Engineer: One methionine on a helix of this target stands out: three side chains of the starting nanobody rest against it. Before we discuss substitutions, here are the two chains, each numbered sequentially from its first residue.
Target, a putative phage-related protein from bacteria: MKLITFHPKALAFIRDQSPTLKREIGEALRDLQKGISIGLPLSRPMPSVAAGAFELRVRSATTTARVFYFIKLADTILVFHGFQKKTQKTPAHKLALGQRRLQEMVDGIG
Starting nanobody: EVQLVESGGGLVQPGGSLRLSCAASGRIPSVNGMGWYRQAPGKGRELVAGIFTKFDTIGYADSVKGRFTISRDNAKNTLYLQMNSLRPEDTAVYYCAFWSILRLSGKYDVYDYWGQGTLVTVSS

In silico complex, binder last:
């Protein structure tokens, strides 16, 4: 079982999602905590953000929620970013914000 | 080099309490997290309780929630585990661990440090 930790902005995003999306995001994160692998199409690597970073892609009838998480720590999952995707390509500023939020979670570590 | 030394283990009756301590010494880096693991005979090592330092996130395994409390004293570089209402299934070697993330050239690498363990036996 893994410790799961949220960046405050990622948690706020998840809490703001519809009940269906919240349930599906929650189920995926619970599986990760149990050590269950999640692969395509639900999750994909995000090396442009960091080695060990991944993106959950959870669809509803009208939108797609994207949740970035990092798994490289001993038994810890960092959920560091989330946004709604309304276009096919993630804008560069969304990726840069994800990089900054991951850095904020790990900042002050030598 | 970081050295972690656990103490506080022993023999205790069911329903009893123990307090484990983990003293960190040597050249201690900044850490992202710290935690207690346990390994029962014939089983894998499992996370019992952990702290992620950035947001003081604390997590517990379901089997110990409400009975165990993790805490730390940053001034003494010491991690604690208060174990109450102990059960025979809590019998294990308990290990403390610290982990650090180093960001180098856009990569995040994890370094972990482990103690040698302290035995906890819960038996009638």
């Amino acid at each position: 079982m893994k410790l799961i930790t949220f960046h405050p902005k990622a948690l706020a995003f998840i809490r703001d999602q519809s009940p269906t999306l919240k349930r599906e995001i929650g189920e995926a994160l619970r599986d990760l905590q149990k050590g269950i692998s999640i692969g395509l199409p639900l999750s994909r690597p995000m090396p442009s953000v960091a080695a060990g970073a991944f993106e959950l892609r959870v669809r509803s009838a009208t939108t797609t929620a994207r949740v970035f998480y990092f798994i490289k720590l001993a038994d810890t999952i960092l959920v560091f970013h989330g946004f709604q995707k309304k276009t096919q390509k993630t804008p560069a500023h969304k990726l840069a914000l994800g990089q900054r939020r991951l850095q904020e979670m790990v900042d002050g570590i030598g | 080099e970081v050295q972690l030394v656990e103490s506080g283990g022993g023999l205790v009756q069911p329903g009893g309490s123990l307090r484990l301590s983990c003293a960190a010494s040597g050249r201690i880096p900044s850490v992202n997290g710290m935690g207690w693991y346990r390994q029962a005979p014939g089983k894998g090592r499992e996370l019992v309780a952990g702290i992620f330092t950035k947001f003081d996130t604390i997590g517990y395994a379901d089997s110990v929630k409400g009975r165990f409390t993790i805490s730390r004293d940053n001034a003494k570089n010491t991690l604690y585990l208060q174990m109450n209402s102990l059960r025979p299934e809590d019998t294990a070697v308990y290990y403390c661990a610290f982990w650090s993330i180093l960001r180098l050239s856009g990569k995040y690498d994890v370094y972990d440090y482990w103690g040698q363990g302290t035995l906890v036996t819960v038996s009638s």
The methionine is Met105. What surrounds it?

Analyst: The binder's Phe52, Lys54 and Phe55, all in CDR2, pack on it. Phe52 also reaches the target's Thr5 and Leu78, and Phe55 reaches His7 and Pro8. In CDR3, Ile101 and Tyr108 cover a greasy patch that includes Val106, while Asp109 forms a salt bridge with the target's Lys72. Everything here, the structures as well as the verdicts on binding, is computed from models of the two chains together, not measured, so whether any of these designs really binds is unknown.

Engineer: The starting nanobody is the baseline, then. The first candidate is Ile101→Lys, in CDR3. Ile101 packs on the target's Leu73 and Val106. Is the variant predicted to be a stronger binder?

Analyst: No, it is predicted to be a much weaker one, and the baseline stays. The model offers no reliable placement for Lys101, so there are no new contacts to read. A likely reason is that a charged side chain is a poor substitute for a greasy one against leucine and valine.

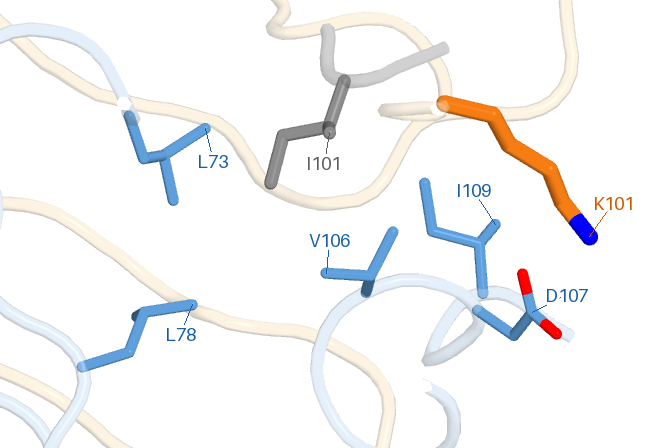
Ile101→Lys in close-up, with the old side chain in gray, the new one in orange and target residues including Leu73 and Val106 in blue. The close-ups each come from a single predicted structure, whose polar contacts are dashed; the discussion ignores those that don't recur across predictions.

Engineer: Next is Thr57→Lys, in CDR2. Thr57 packs on the target's Thr5. Would the variant be expected to bind better or worse than the baseline?

Analyst: Far worse, by the predictions, so the baseline is unchanged. Lys57 has no dependable position in the model either. Lysine is much longer than threonine and carries a charge, and this spot probably tolerates neither well.

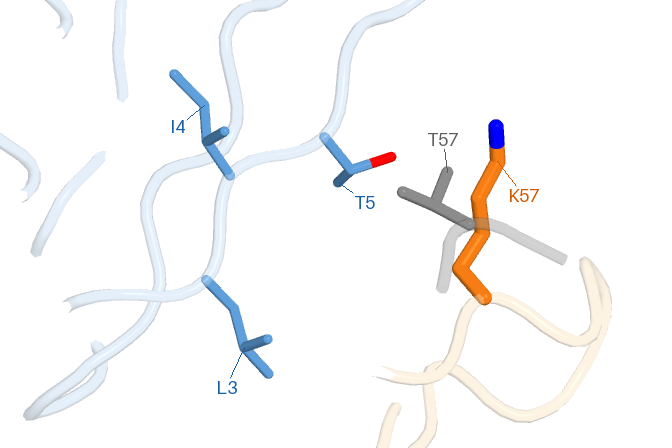
Thr57→Lys in close-up, with the target's Leu3, Ile4 and Thr5.

Engineer: This candidate combines three substitutions: Phe55→Gln + Gly59→Thr + Asp109→Ser. Phe55 packs on His7, Pro8 and Met105, Gly59 only grazes Leu3, and Asp109 holds the salt bridge with Lys72. Ranked against the baseline, which is predicted to bind more strongly?

Analyst: The baseline, by a wide margin, and it carries on. None of the three new side chains can be placed with any certainty. The candidate gives up an aromatic ring and a charge pair together, and either loss could plausibly hurt, but the predictions can't divide the blame.

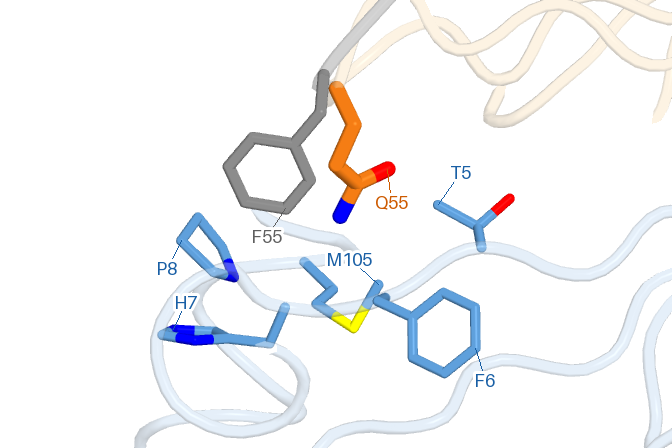
Phe55→Gln in close-up, the variant laid onto the earlier design's pose, with target residues including His7, Pro8 and Met105.

Engineer: Now Trp99→His, in CDR3. Trp99 makes only slight contact with the target's Ala74 and Thr76. What consequence is predicted for binding?

Analyst: Binding is predicted to become stronger, so this candidate is the new baseline. His99 hydrogen-bonds to the target's Asp75. Nearby, Leu47 now packs on Asp75, Phe52 on Leu73, and the binder's Arg103 on the target's Gln103. Perhaps a smaller, polar ring suits the edge beside an aspartate better than a bulky indole does.

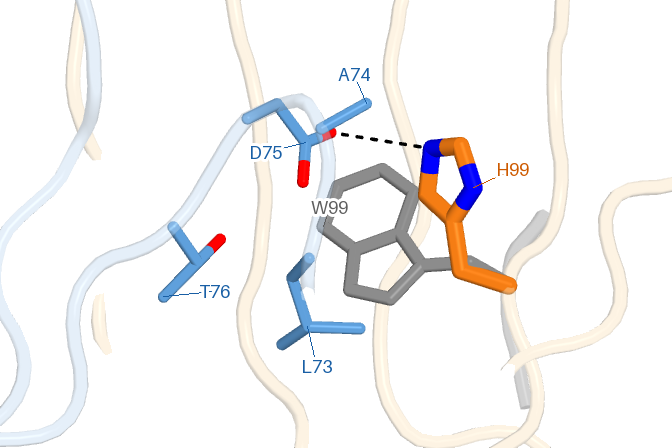
Trp99→His in close-up, with the target's Leu73, Ala74, Asp75 and Thr76.

Engineer: From that baseline, Gly33→Val in CDR1. Gly33 has no lasting contact with the target. Is this one predicted to be a stronger binder?

Analyst: Yes, much stronger, and it becomes the baseline. Val33 packs on the target's Leu73 and Thr76. Around it, Leu47 trades Asp75 for Lys2, Phe52 gains Met105 but leaves Thr76, and Thr57 gains a hydrogen bond to Thr5. His99 loses its hydrogen bond to Asp75, so that bond is evidently not essential to the predicted gain. The likeliest reason is that valine puts a compact greasy side chain where glycine has none.

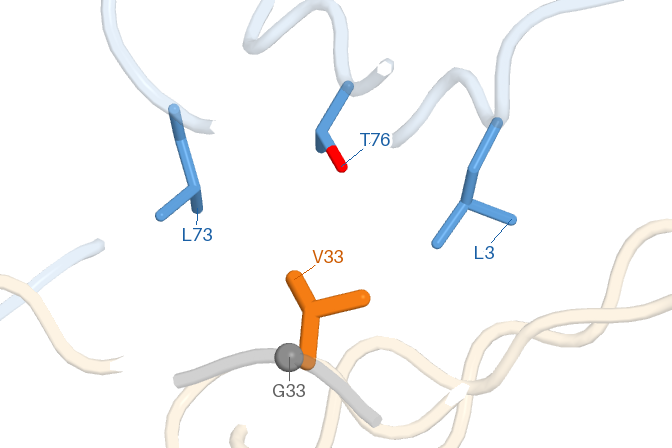
Gly33→Val in close-up, with the target's Leu3, Leu73 and Thr76.

Engineer: Another triple: Asn32→Asp + Gly50→Arg + Ser100→Gly. The side chain of Asn32 hydrogen-bonds to the backbone of Val106, while Gly50 and Ser100 just brush Leu3 and Leu73. Does the model expect better or worse binding than the baseline?

Analyst: Much worse, so the baseline holds. Asp32 still packs on Val106 but loses the hydrogen bond. Arg50 packs on Leu3 and hydrogen-bonds to Thr5, and Gly100 still only brushes Leu73. Meanwhile Val33 loses Thr76, and Thr57 loses its hydrogen bond to Thr5. The new arginine may be displacing contacts that were already there, though with three substitutions at once that remains a guess.

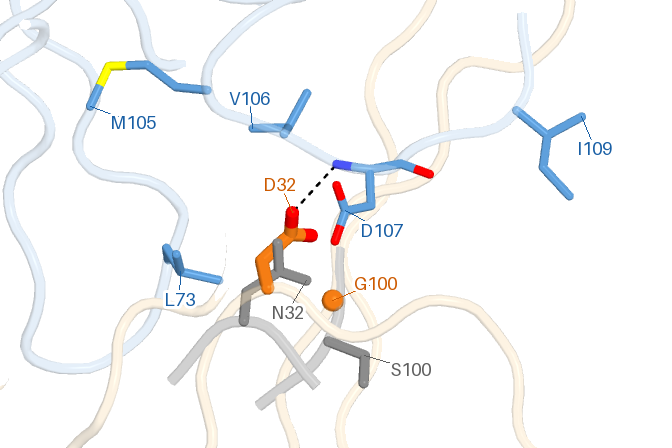
Asn32→Asp and Ser100→Gly in close-up, with target residues including Leu73, Met105 and Val106.

Engineer: Phe55→His, on its own this time. In the current baseline, Phe55 packs on Pro8 and Met105. Which is predicted to bind the target more strongly?

Analyst: The baseline, clearly, and it remains in place. His55 keeps Met105 but loses Pro8. Phe52 also comes away from Met105, and Lys54 exchanges a hydrogen bond to the backbone of Glu104 for packing on Gly108. Histidine is smaller and more polar than phenylalanine, so it probably covers this greasy surface less well.

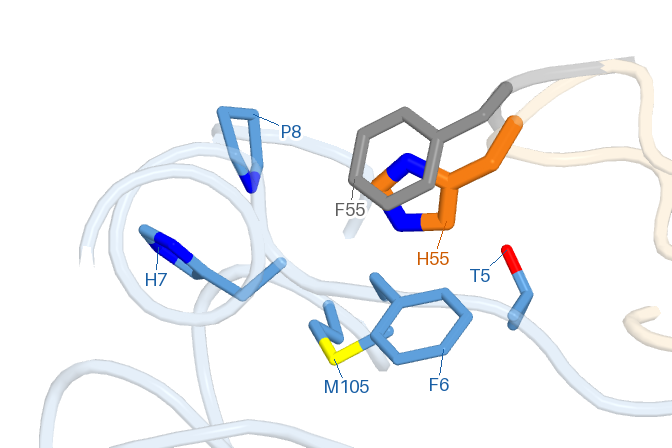
Phe55→His in close-up, with target residues including His7, Pro8 and Met105.

Engineer: Arg103→Ser, in CDR3. The binder's Arg103 packs on the target's Gln103. What should this do to the predicted binding?

Analyst: Essentially nothing: it is predicted to bind about as well, and the baseline is kept. Ser103 hydrogen-bonds to the same glutamine, while Leu47 loses its contact with Lys2. One polar contact seems to stand in for another here.

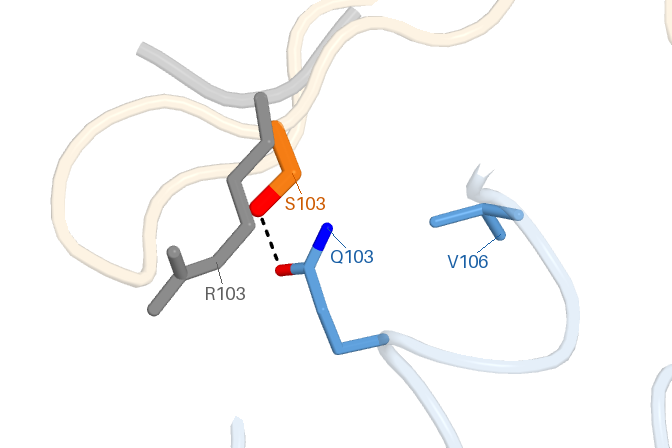
Arg103→Ser in close-up, with the target's Gln103 and Val106.

Engineer: Phe52→Trp, back in CDR2. Phe52 packs on Thr5, Leu78 and Met105. Is the variant a stronger binder, as modelled?

Analyst: No, a far weaker one, and the baseline stands. Trp52 keeps Thr5 and Leu78 and adds Leu73, but it loses Met105. Contacts made by Leu47, His99 and Ile101 fall away too. The larger ring system is greasy enough, so its size is the more likely problem.

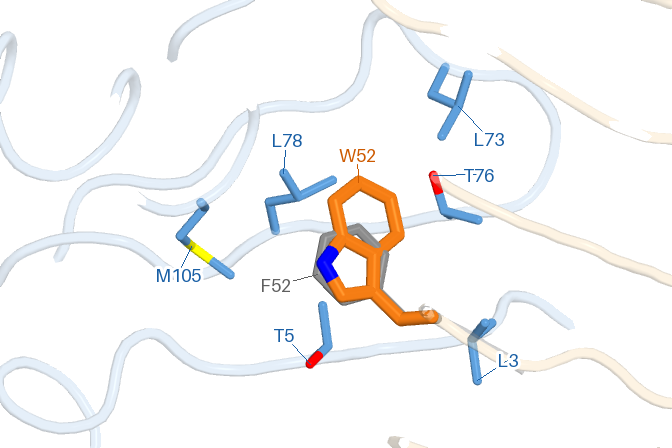
Phe52→Trp in close-up, with target residues including Thr5, Leu73, Leu78 and Met105.

Engineer: The next candidate is Phe55→Tyr + Ile58→Leu + His99→Pro. Phe55 packs on Pro8 and Met105, Ile58 skims Leu3, and His99 packs on Ala74. Is it predicted to be better or worse than the baseline?

Analyst: Far worse, so nothing carries forward. The model can't settle any of the three new side chains. Tyrosine adds a polar group to a ring that sits on greasy neighbors, which may matter, but neither of the other two substitutions can be ruled out as the cause.

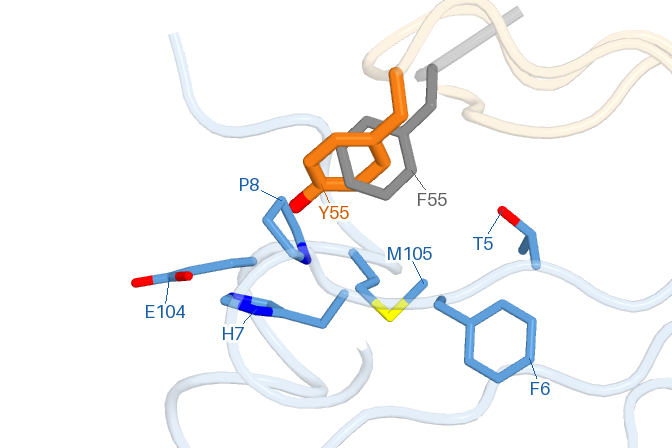
Phe55→Tyr in close-up, with target residues including His7, Pro8 and Met105.

Engineer: Phe52→Asp. The phenylalanine has the same three partners as before: Thr5, Leu78 and Met105. How do the two rank in the predictions?

Analyst: The baseline ranks far higher and is retained. Asp52 has no trustworthy placement. A small, negatively charged side chain is a poor match for leucine and methionine, which probably accounts for the drop.

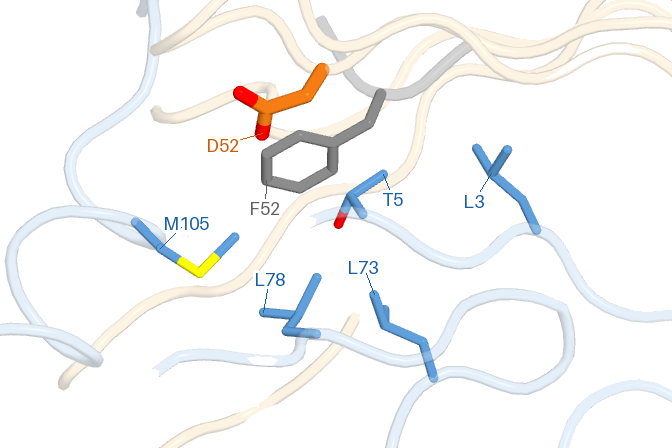
Phe52→Asp in close-up, with target residues including Thr5, Leu78 and Met105.

Engineer: Phe55→Trp + Ile101→Thr + Val110→Phe. Phe55 packs on Pro8 and Met105, Ile101 on Phe70, Leu73 and Val106, and Val110 on Lys72 and Leu73. What is the expected effect on binding?

Analyst: A large loss, so the baseline is unchanged. Trp55 keeps its partners and adds His7, and Phe110 keeps its own and adds Phe70. Thr101, however, now just skims Leu73 and Val106. Swapping isoleucine for a smaller, more polar residue may weaken the greasy patch, but the added bulk at the other two positions could be at fault as well.

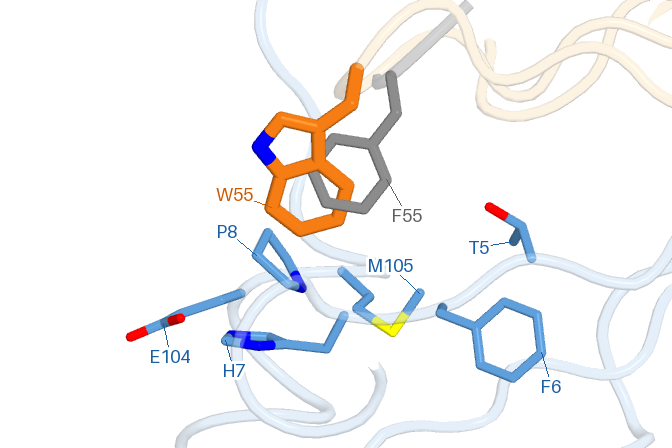
Phe55→Trp in close-up, with target residues including His7, Pro8 and Met105.

Engineer: Phe52→Met keeps a greasy side chain in place of the one on Thr5, Leu78 and Met105. Is it predicted to bind more strongly?

Analyst: No, much more weakly, and the baseline stays put. Met52 holds on to Thr5 and Leu78 but not Met105, and Leu47 again loses Lys2. Being greasy is apparently not enough here; the flat aromatic ring seems to matter too.

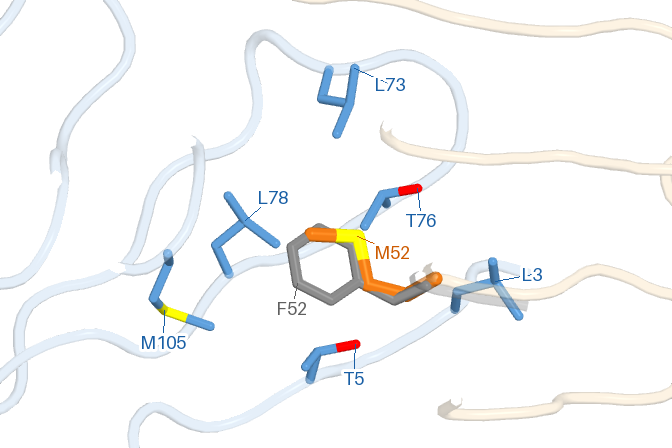
Phe52→Met in close-up, with target residues including Thr5, Leu78 and Met105.

Engineer: Val33→Tyr, in CDR1. Val33 packs on Leu73 and Thr76. Is the computed binding better or worse than the baseline's?

Analyst: Far worse, so valine stays. Tyr33 packs on Leu3 instead and gives up both of valine's partners. Thr57 loses its hydrogen bond to Thr5, His99 its contact with Ala74, and Ile101 its contact with Phe70. Tyrosine is probably too big for this position.

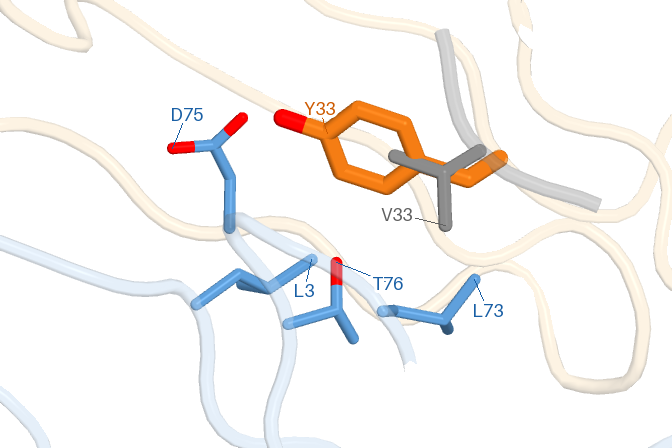
Val33→Tyr in close-up, with the target's Leu3, Leu73, Asp75 and Thr76.

Engineer: Ser30→Arg, also in CDR1. Ser30 has no steady partner on the target in this baseline. Which of the two is predicted to bind more strongly?

Analyst: Neither; they look equivalent, and the baseline is kept. Yet Arg30 gains a good deal on paper: a salt bridge with Asp107, packing on the same residue, and a hydrogen bond to the backbone of Val106. The contacts don't explain why this brings no predicted gain. One possibility is that holding a flexible, charged side chain in place offsets the benefit.

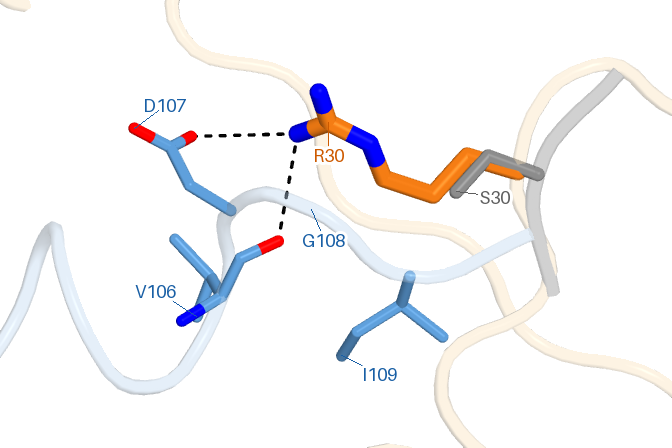
Ser30→Arg in close-up, with the target's Val106, Asp107, Gly108 and Ile109.

Engineer: Asn32→His + Ser105→Gly + Gly106→Asn. Asn32 hydrogen-bonds to the backbone of Val106, and neither Ser105 nor Gly106 has a lasting contact. What happens to the predicted binding?

Analyst: It becomes stronger, and this triple is the new baseline. His32 keeps the hydrogen bond and also packs on Val106 and Ile109. Asn106 packs on Gln99 and hydrogen-bonds to the target's Gln103, while Gly105 barely meets that glutamine. Elsewhere, Lys54 reaches Ile109 and Arg103 forms a salt bridge with Asp107, though Ile101 loses Phe70. The extra contacts from His32 and Asn106 plausibly help, but their shares can't be separated.

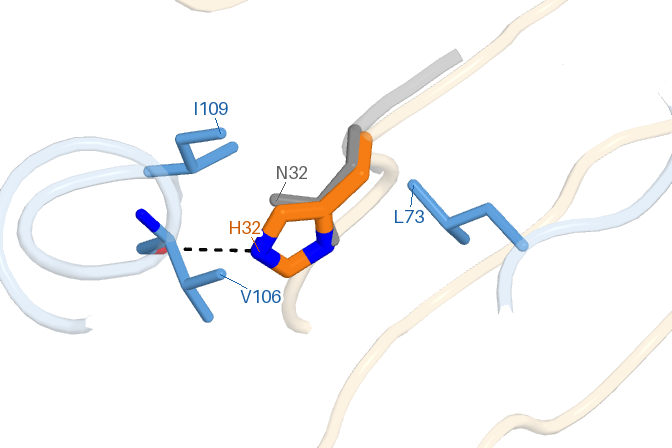
Asn32→His in close-up, with the target's Leu73, Val106 and Ile109.

Engineer: On this new baseline, Phe52→His. Phe52 still packs on Thr5, Leu78 and Met105. Is a stronger binder predicted?

Analyst: No, a far weaker one, so the baseline remains. His52 can't be positioned with confidence. Histidine is aromatic but more polar, which suggests that a ring alone doesn't satisfy this spot.

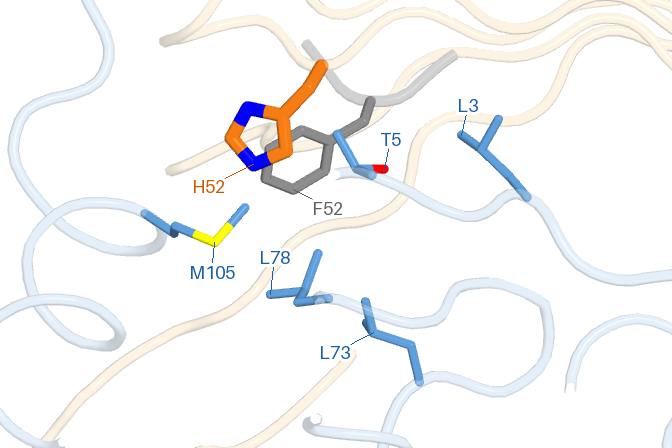
Phe52→His in close-up, with target residues including Thr5, Leu78 and Met105.

Engineer: And Phe52→Asp, now tested on the improved background, with the same three partners at stake. Better or worse than the baseline, according to the model?

Analyst: Much worse, as on the earlier background, and the baseline is kept. Again Asp52 has no clear placement. The extra contacts elsewhere evidently don't compensate for a charge at this greasy position.

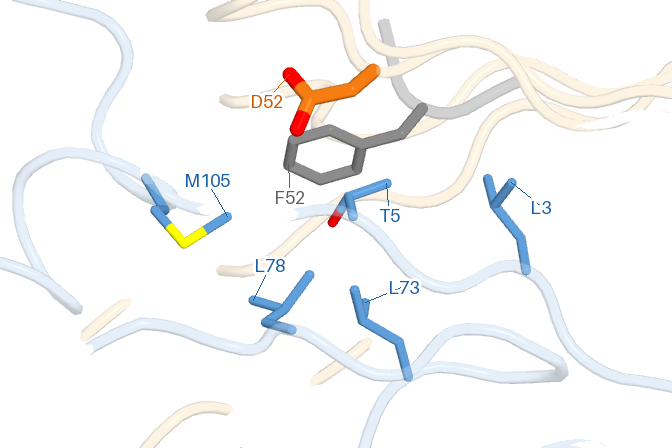
Phe52→Asp in close-up, with target residues including Thr5, Leu78 and Met105.

Engineer: Which design is the best overall, then?

Analyst: The one carrying Asn32→His, Gly33→Val, Trp99→His, Ser105→Gly and Gly106→Asn, predicted to bind far more strongly than the starting nanobody.
Best design: EVQLVESGGGLVQPGGSLRLSCAASGRIPSVHVMGWYRQAPGKGRELVAGIFTKFDTIGYADSVKGRFTISRDNAKNTLYLQMNSLRPEDTAVYYCAFHSILRLGNKYDVYDYWGQGTLVTVSS

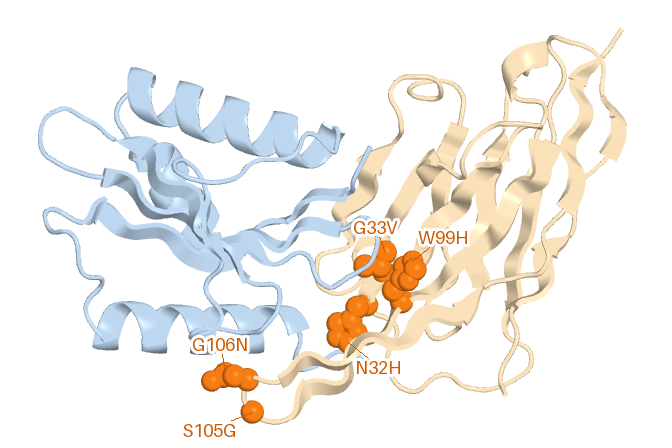
The whole complex of the best design, with the target in pale blue, the binder in pale orange and the side chains that differ from the start as orange spheres.

Engineer: What does this target want from a binder?

Analyst: Above all, the predictions favor phenylalanine at 52, against Thr5, Leu78 and Met105. Tryptophan, methionine, histidine and aspartate each fall far behind there, so the position seems to need a ring that is both greasy and of the right size. Phenylalanine is also favored at 55, on Pro8 and Met105. Histidine alone is much worse, while glutamine, tyrosine and tryptophan appear only in losing combinations.

Position 33 favors a compact greasy residue: valine beats both glycine and tyrosine. Position 101 favors isoleucine over lysine on Leu73 and Val106; threonine there is tested only alongside other changes. Thr57 suits Thr5, where lysine does not.

Around the rim, polar side chains do well. Histidine is favored over tryptophan at 99, and His32 and Asn106 belong to a winning combination, though neither is proven alone. Positions 30 and 103 look forgiving, since serine and arginine come out about even at each. What to avoid is charge or excess bulk in the greasy center, and the assumption that each added contact buys predicted affinity.